# Mutations in a minibinder against a PCI domain-containing protein

The target was a PCI domain-containing protein from Mesangiospermae, possibly a single domain of it.

Target sequence: MDPKLTEVAQLFERFKAAFVRNDFDTCSNFLSQLKVKLTEFGSLPPLFQDTPNAVKELTLARDIYEHAVVLSVKIEDQDAFERDFFQLKSYYVDARYVINCLN

Starting binder sequence: SVAATKYRVRRLKTLIKDYKEFIKDLQKIVRDNKAIVKADPNDQEAIDRVATTKSFVAVVKIALVKAKRKLAAAKAKLKSQ

Predicted structure:
Amino acid sequence: MDPKLTEVAQLFERFKAAFVRNDFDTCSNFLSQLKVKLTEFGSLPPLFQDTPNAVKELTLARDIYEHAVVLSVKIEDQDAFERDFFQLKSYYVDARYVINCLN
Amino acid sequence: SVAATKYRVRRLKTLIKDYKEFIKDLQKIVRDNKAIVKADPNDQEAIDRVATTKSFVAVVKIALVKAKRKLAAAKAKLKSQ
């Protein structure tokens, strides 16, 4: 498994654990780190590079941004909601044919 | 200022359009995954996708209502300037 993909997946599991316990400050810290690490994936919008891990990278990034949108609602941060919504939309409008191979 | 209010009106109209399109896309995902569940009731990934996506539809619908209220207020301000 790609070490970068494994690292992001592990950090996202920590984010989800904090999310379940409503520790939204910890969630926000992990999300900032996750967003930086996501810039290292070539398959994500806008590049859409065809990589061996493209489907896993796109699925993971979609799941991360879905949680980011929900987090922004829970912390009542409208500016974060609009930014994260805009990013998440890319995974439904521009990348959906790749992700639709999974669901 | 009038210019600032005009910009806010334009921005809110774009945002509302984007929210409506996203709801439409999310509802299609719900329908597609419901069909998967109907064909295989043990497909937990599809079951989870239905539940998660319905939750996002609800969230975006709330955001859409808020944006429409802000647009009405911005239009009223523009008319009074």
């Amino acid at each position: 498994m790609d070490p970068k993909l494994t690292e992001v997946a592990q950090l996202f599991e920590r984010f989800k654990a904090a999310f379940v316990r409503n520790d939204f400050d910890t969630c926000s810290n992990f999300l900032s780190q996750l967003k930086v690490k996501l810039t290292e994936f070539g398959s994500l919008p806008p590049l859409f590079q065809d990589t061996p891990n493209a489907v896993k990278e796109l699925t993971l990034a979609r799941d991360i941004y879905e949680h980011a949108v929900v987090l922004s609602v829970k912390i009542e941060d409208q500016d974060a909601f609009e930014r994260d919504f805009f990013q998440l939309k890319s995974y439904y409008v521009d990348a959906r044919y790749v992700i639709n191979c999974l669901n | 200022s009038v210019a600032a209010t005009k910009y806010r009106v334009r921005r809110l109209k774009t945002l509302i359009k984007d929210y409506k399109e996203f709801i439409k896309d999310l509802q299609k995902i719900v329908r597609d995954n419901k069909a998967i569940v109907k064909a295989d009731p043990n497909d937990q990934e599809a079951i989870d996708r239905v539940a998660t996506t319905k939750s996002f539809v609800a969230v975006v619908k709330i955001a859409l209502v808020k944006a429409k209220r802000k647009l009405a207020a911005a239009k009223a301000k523009l008319k009074s300037q």

All structures and binding effects described here were computed predictions, not experimental findings.

## E45R

Predicted binding of the E45R mutant was on a par with the starting design. E45, in the binder's second helix, had no steady target contact. Arginine reached the target's N103, lying against it and hydrogen bonding to its backbone, while binder L15 picked up target F86. These additions brought no evident benefit, and the starting sequence remained the working design.

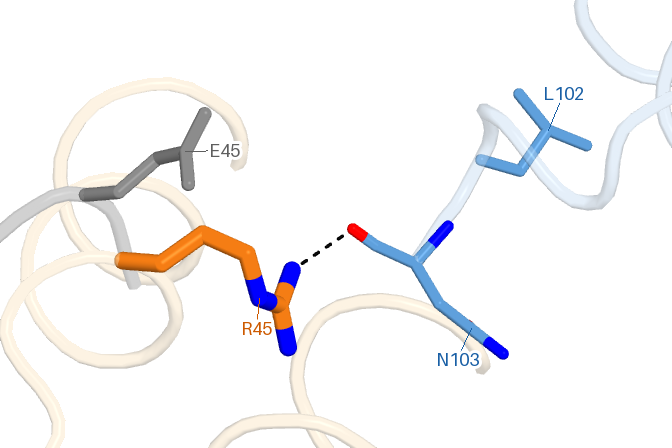
E45R near target L102 and N103, with the old side chain in gray, the new one in orange and target residues in blue. The close-ups each come from a single predicted structure, whose polar contacts are dashed; a bond that most other predictions lack is treated as absent in the text.

## E21D and L26M

Together, E21D and L26M left the binder about as sticky toward the target in the model. Both lay in the first helix. Position 21 had no lasting contact with either acid, and methionine at 26 rested on target Y92 as leucine had, suggesting that either hydrophobic chain could cover that ring. Neither mutation was kept.

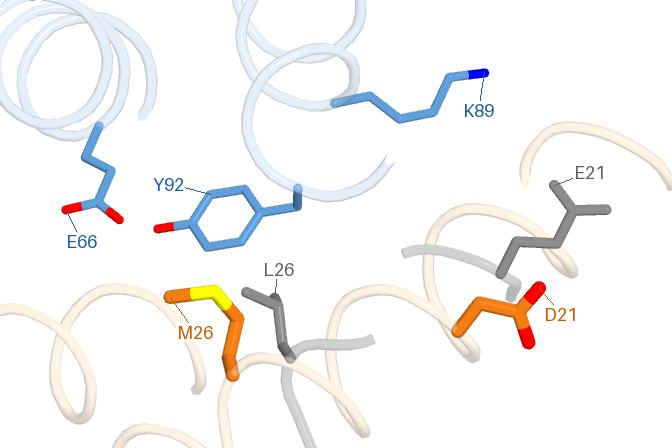
E21D and L26M with target E66, K89 and Y92.

## F22W and V59F

The F22W and V59F mutant was predicted to bind less favorably than the working design. Binder F22 had nestled against target F85, L88 and Y92, and binder V59, in the second helix, against target V73. The mutant could not be placed reliably on the target. Two larger side chains may have crowded the interface, though neither could be blamed individually. Both were dropped.

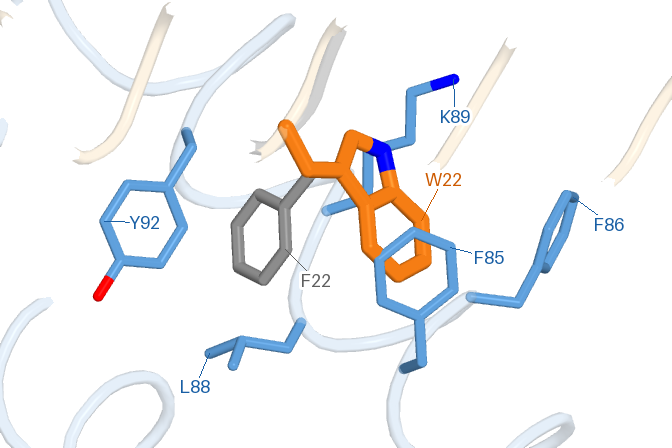
F22W, with the mutant laid onto the earlier design's pose, beside target F85, F86, L88, K89 and Y92.

## E21D and E45D

E21D and E45D had a roughly neutral influence on predicted binding. Each shortened an acid that had no steady partner. Binder D21 still found none, D45 only grazed target N103, and binder F56 lost its contact with target E66. Both positions appeared peripheral in this pose, and the working design stayed unchanged.

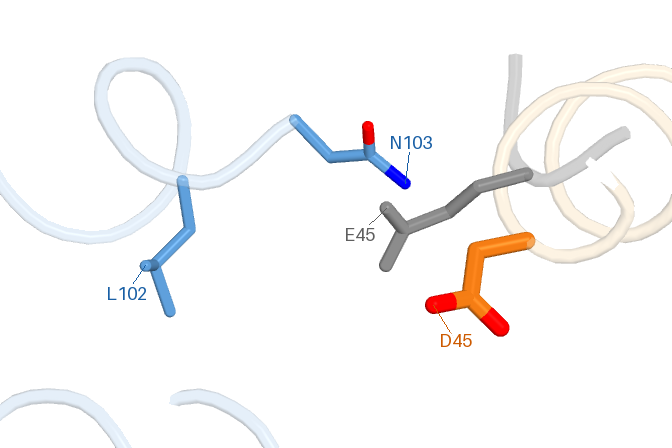
E45D near target L102 and N103.

## R11K and V59I

With R11K and V59I, predicted affinity rose greatly. Lysine at 11, in the first helix, preserved arginine's salt bridge to target E82. Isoleucine at 59 lay against target F81, where valine had met V73. Binder L15 and D18 gained contact with target F86, and binder F22 with target K89, although binder R49 lost its salt bridge to target D63.

Isoleucine's extra carbon may have helped seat the helices on the hydrophobic surface, but the two mutations were not tested apart. Both entered the working design.

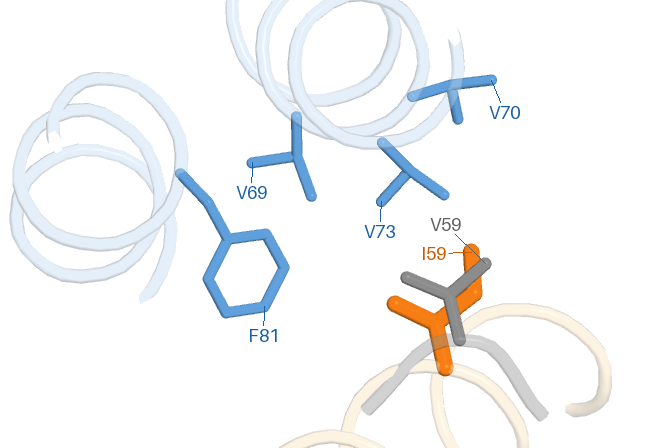
V59I among target V69, V70, V73 and F81.

## F56V

The F56V mutant's modelled grip was much looser. From the second helix, F56 had spanned target E66, V69, V70 and L88, whereas valine reached only E66. Contacts shifted elsewhere too: binder I59 gained target V70, and binder E21 lost a salt bridge to target K89. Valine was probably too small to cover the hydrophobic patch under the ring, and F56 was retained.

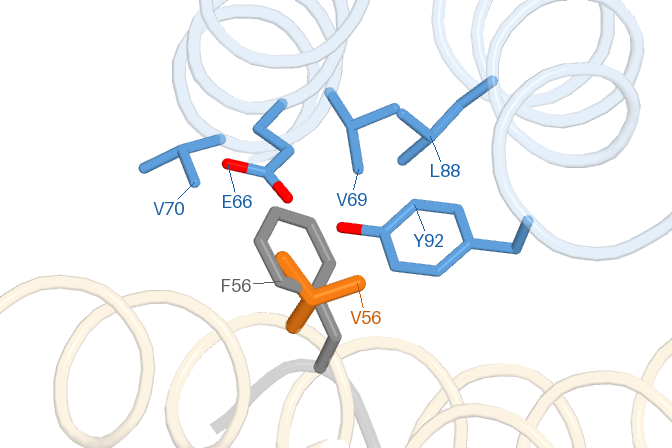
F56V with target E66, V69, V70, L88 and Y92.

## R49Y and T52R

For the R49Y and T52R mutant, predicted binding showed a large loss. Binder R49, in the second helix, had formed a salt bridge with target E66 and a hydrogen bond to Y92, despite lying near the like-charged R62. Tyrosine engaged only R62.

Binder T52 had just brushed target E66, while arginine there paired with D63 and E66 but also approached R62. Binder I59 lost target F81, and binder D32 lost target R96. Relocating the positive charge apparently could not replace the original arrangement, though the separate effects remained unknown. Neither mutation was kept.

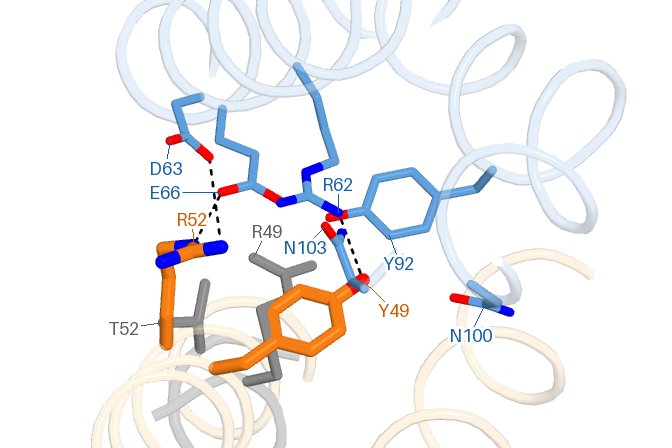
R49Y and T52R with target R62, D63, E66, Y92, N100 and N103.

## F22Q

F22Q made the binder far less sticky in the model. F22 had been surrounded by target F85, L88, K89 and Y92, and with glutamine no dependable binding arrangement emerged. A polar amide was probably a poor substitute for a ring in this largely hydrophobic site. F22 stayed.

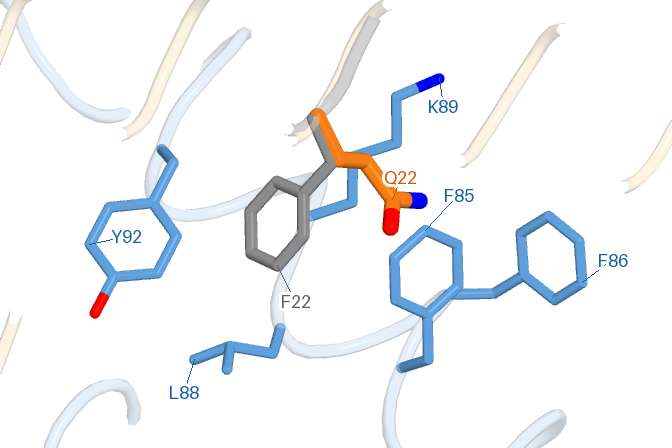
F22Q, with the mutant laid onto the earlier design's pose, beside target F85, F86, L88, K89 and Y92.

## E21R

The E21R mutant was computed to bind much less favorably. In the working design, binder E21 now formed a salt bridge with target K89. Arginine held no steady contact, and binder L15 and D18 both lost target F86. The earlier tolerance of aspartate suggested that charge mattered more than length here, with a positive side chain unwelcome near K89. The mutation was discarded.

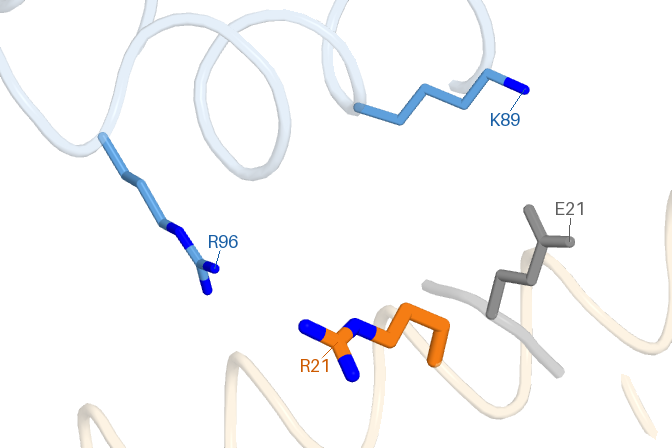
E21R near target K89 and R96.

## D32E

D32E, in the binder's first helix, favored predicted binding. Both acids formed a salt bridge with target R96, so the contacts alone did not explain the gain. Glutamate's extra methylene may have eased the pairing, and glutamate generally suits a helix better than aspartate. D32E joined the working design.

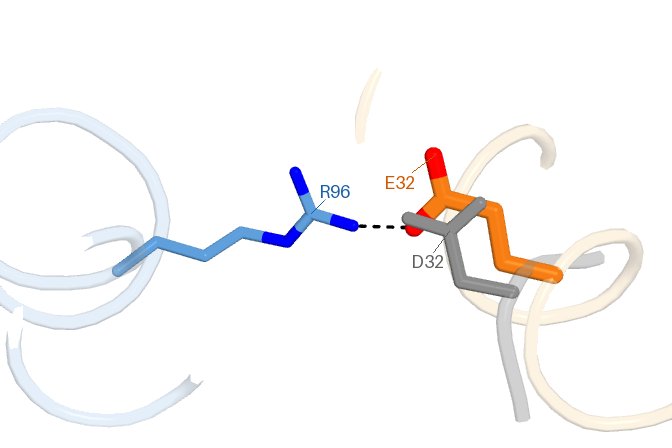
D32E beside target R96.

## E21R and R49K

With E21R and R49K, computed affinity fell sharply. Binder E21 had only skimmed target K89 in the updated working design, while R49 still held target E66 and Y92. The mutant's position on the target was uncertain. Because E21R had already been damaging alone, this said little about lysine at 49. Both were dropped.

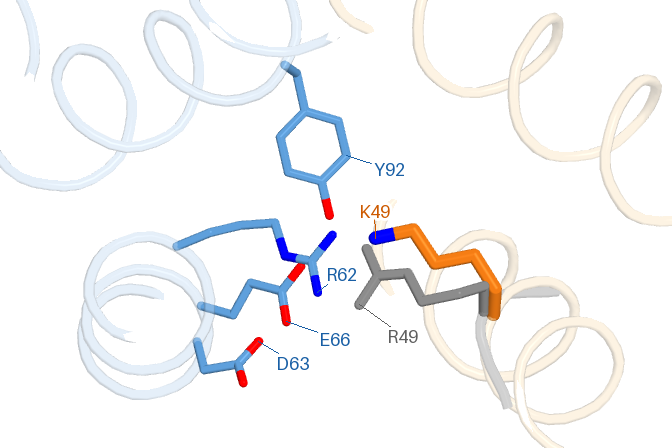
R49K, with the mutant laid onto the earlier design's pose, near target R62, D63, E66 and Y92.

## R49W

The R49W mutant's predicted grip was far looser. Tryptophan lay against target R62 and Y92 but gave up the salt bridge to E66 and the hydrogen bond to Y92. Binder D18 and V60 also lost target F86 and F85, respectively. Arginine's polar contacts seemed worth more than relief from the repulsion with R62, so R49 remained.

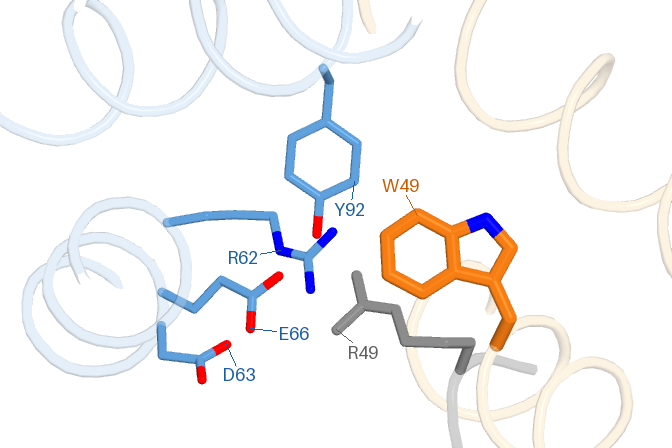
R49W with target R62, D63, E66 and Y92.

## V60L

Modelled binding of the V60L mutant showed a large loss. Valine and leucine at this second-helix position both rested on target F85, leaving no explanation in the contacts. The longer chain may have fitted poorly, and V60 was retained.

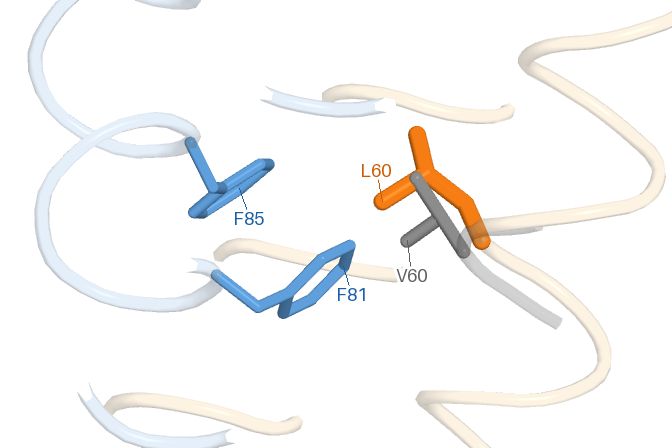
V60L near target F81 and F85.

## K11M

K11M rendered the binder much less sticky in the prediction. Binder K11 by now touched target E82 only lightly, and methionine made no steady contact. That small change hardly accounted for the drop, although longer-range attraction to the acid may have mattered. K11 stayed.

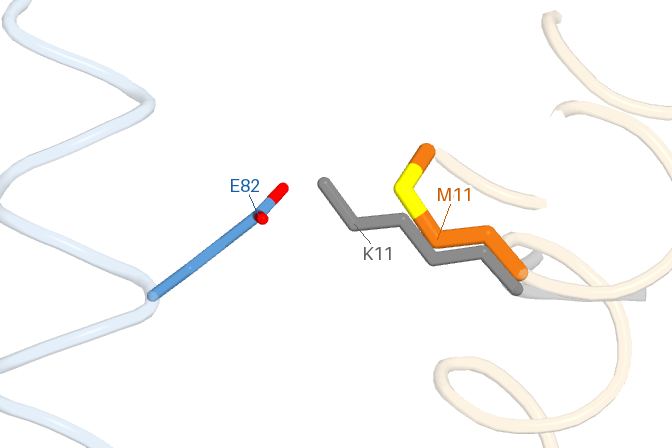
K11M near target E82.

## L26R and F56K

The L26R and F56K mutant was predicted to bind far less favorably. Binder L26 had covered target Y92, and F56 the patch formed by target E66, V69, V70 and L88. No trustworthy pose was found for the mutant. Placing charges against these mostly nonpolar surfaces was probably costly, though the share of each mutation was unknown. Neither was kept.

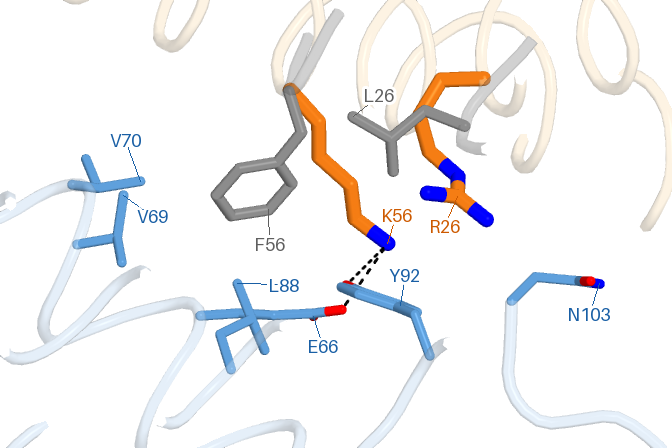
L26R and F56K, with the mutant laid onto the earlier design's pose, near target E66, V69, V70, L88, Y92 and N103.

## K70Y

K70Y, in the binder's second helix, strongly disfavored predicted binding. Lysine had made only glancing contact with target Q78, and tyrosine had no steady partner. The contacts did not explain so large an effect, but the lost positive charge near target E76 and D79 was a possible cause. K70 remained.

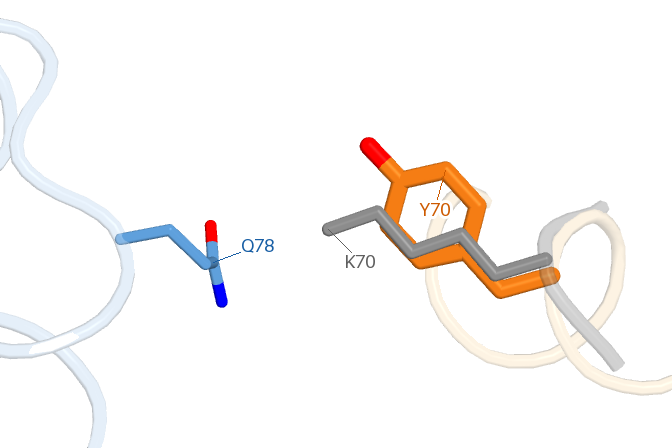
K70Y near target Q78.

## E45Q

With E45Q, predicted affinity was neither appreciably raised nor lowered. Neither glutamate nor glutamine held a target contact. Along with the arginine and aspartate mutants, this suggested that binder position 45 was indifferent to charge. The working design kept E45.

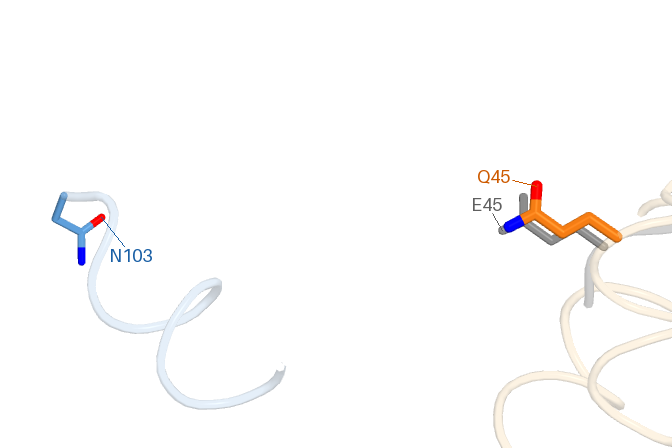
E45Q near target N103.

## I59G

The I59G mutant's computed grip was much looser. Binder I59 had pressed against target F81, whereas glycine scarcely reached V73 and F81. Binder L15 and D18 lost target F86, and binder F22 lost target K89, undoing contacts that had arrived with R11K and V59I. Glycine probably left a gap and may have destabilized the helix. I59 was retained.

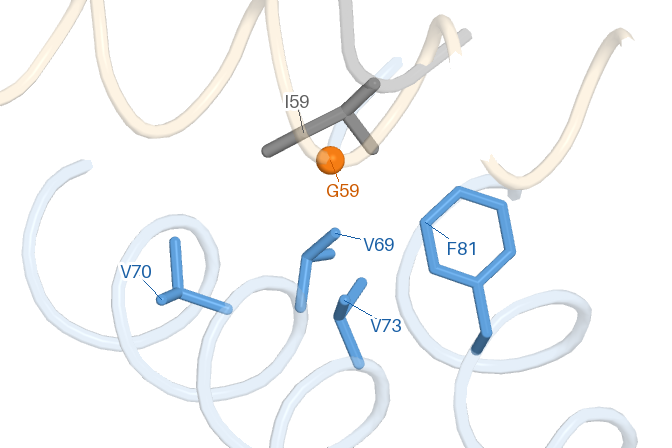
I59G with target V69, V70, V73 and F81.

## D18L

Predicted binding of the D18L mutant showed a large gain. Binder D18, in the first helix, had touched target F86 and formed a salt bridge with K89. Leucine instead lay against target F81, E82 and F85, and the binder shifted on the target.

Binder K11 gained a salt bridge to target D79, along with packing and a backbone hydrogen bond at Q78. Meanwhile, binder L15, Y19 and F22 lost target F86, F85 and K89, respectively. A nonpolar chain probably suited this aromatic surface better than an acid, though the new pose may also have contributed. D18L entered the working design.

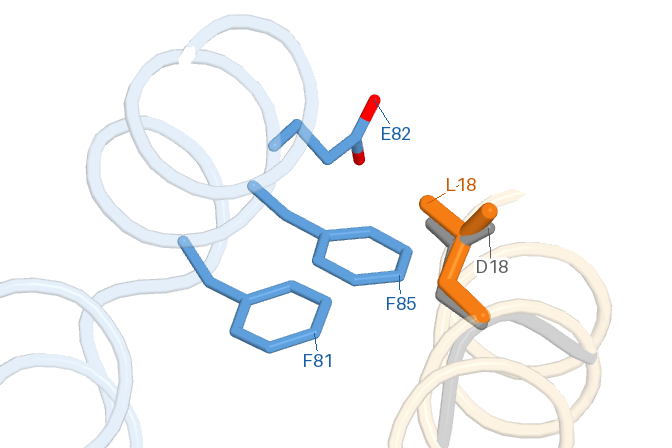
D18L, with the old binder laid onto the new pose, beside target F81, E82 and F85.

## The resulting design

The best design overall carried R11K, D18L, D32E and V59I. It was predicted to bind far better than the starting design, with a confidently modelled interface.

Final binder sequence: SVAATKYRVRKLKTLIKLYKEFIKDLQKIVRENKAIVKADPNDQEAIDRVATTKSFVAIVKIALVKAKRKLAAAKAKLKSQ

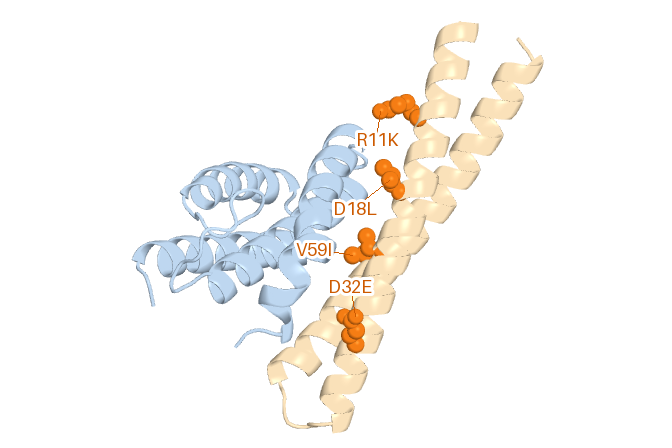
The whole final complex, with the target in pale blue, the binder in pale orange and side chains that differ from the start as orange spheres.

## What the predictions favored

The predictions favored a hydrophobic center. In the final pose, binder L15, L18 and Y19 gathered around target F81, and binder F22 covered target V69, V70, F85 and L88. Binder F56 met target F19, H67 and V70, binder I59 met target V70 and K74, and binder I29 met target Y92. The preferred side chains were phenylalanine at 22 and 56, leucine at 18, isoleucine at 59 and valine at 60.

Around that center, the model favored complementary charges. Binder K11 paired with target D79 and E82, binder R49 with target E66, and binder K66 and K70 with target E76. Binder E21 and D25 paired with target K89, and binder E32 with target R96. Binder position 45 tolerated every substitution tried.

The predictions argued against a polar residue at binder position 22, small ones at 56 or 59, leucine at 60, arginine at 21, and uncharged replacements at 11, 49 or 70. Enlarging 22 and 59 together, or charging 26 and 56 together, also fared poorly. These preferences were established before D18L shifted the pose and were not retested afterward.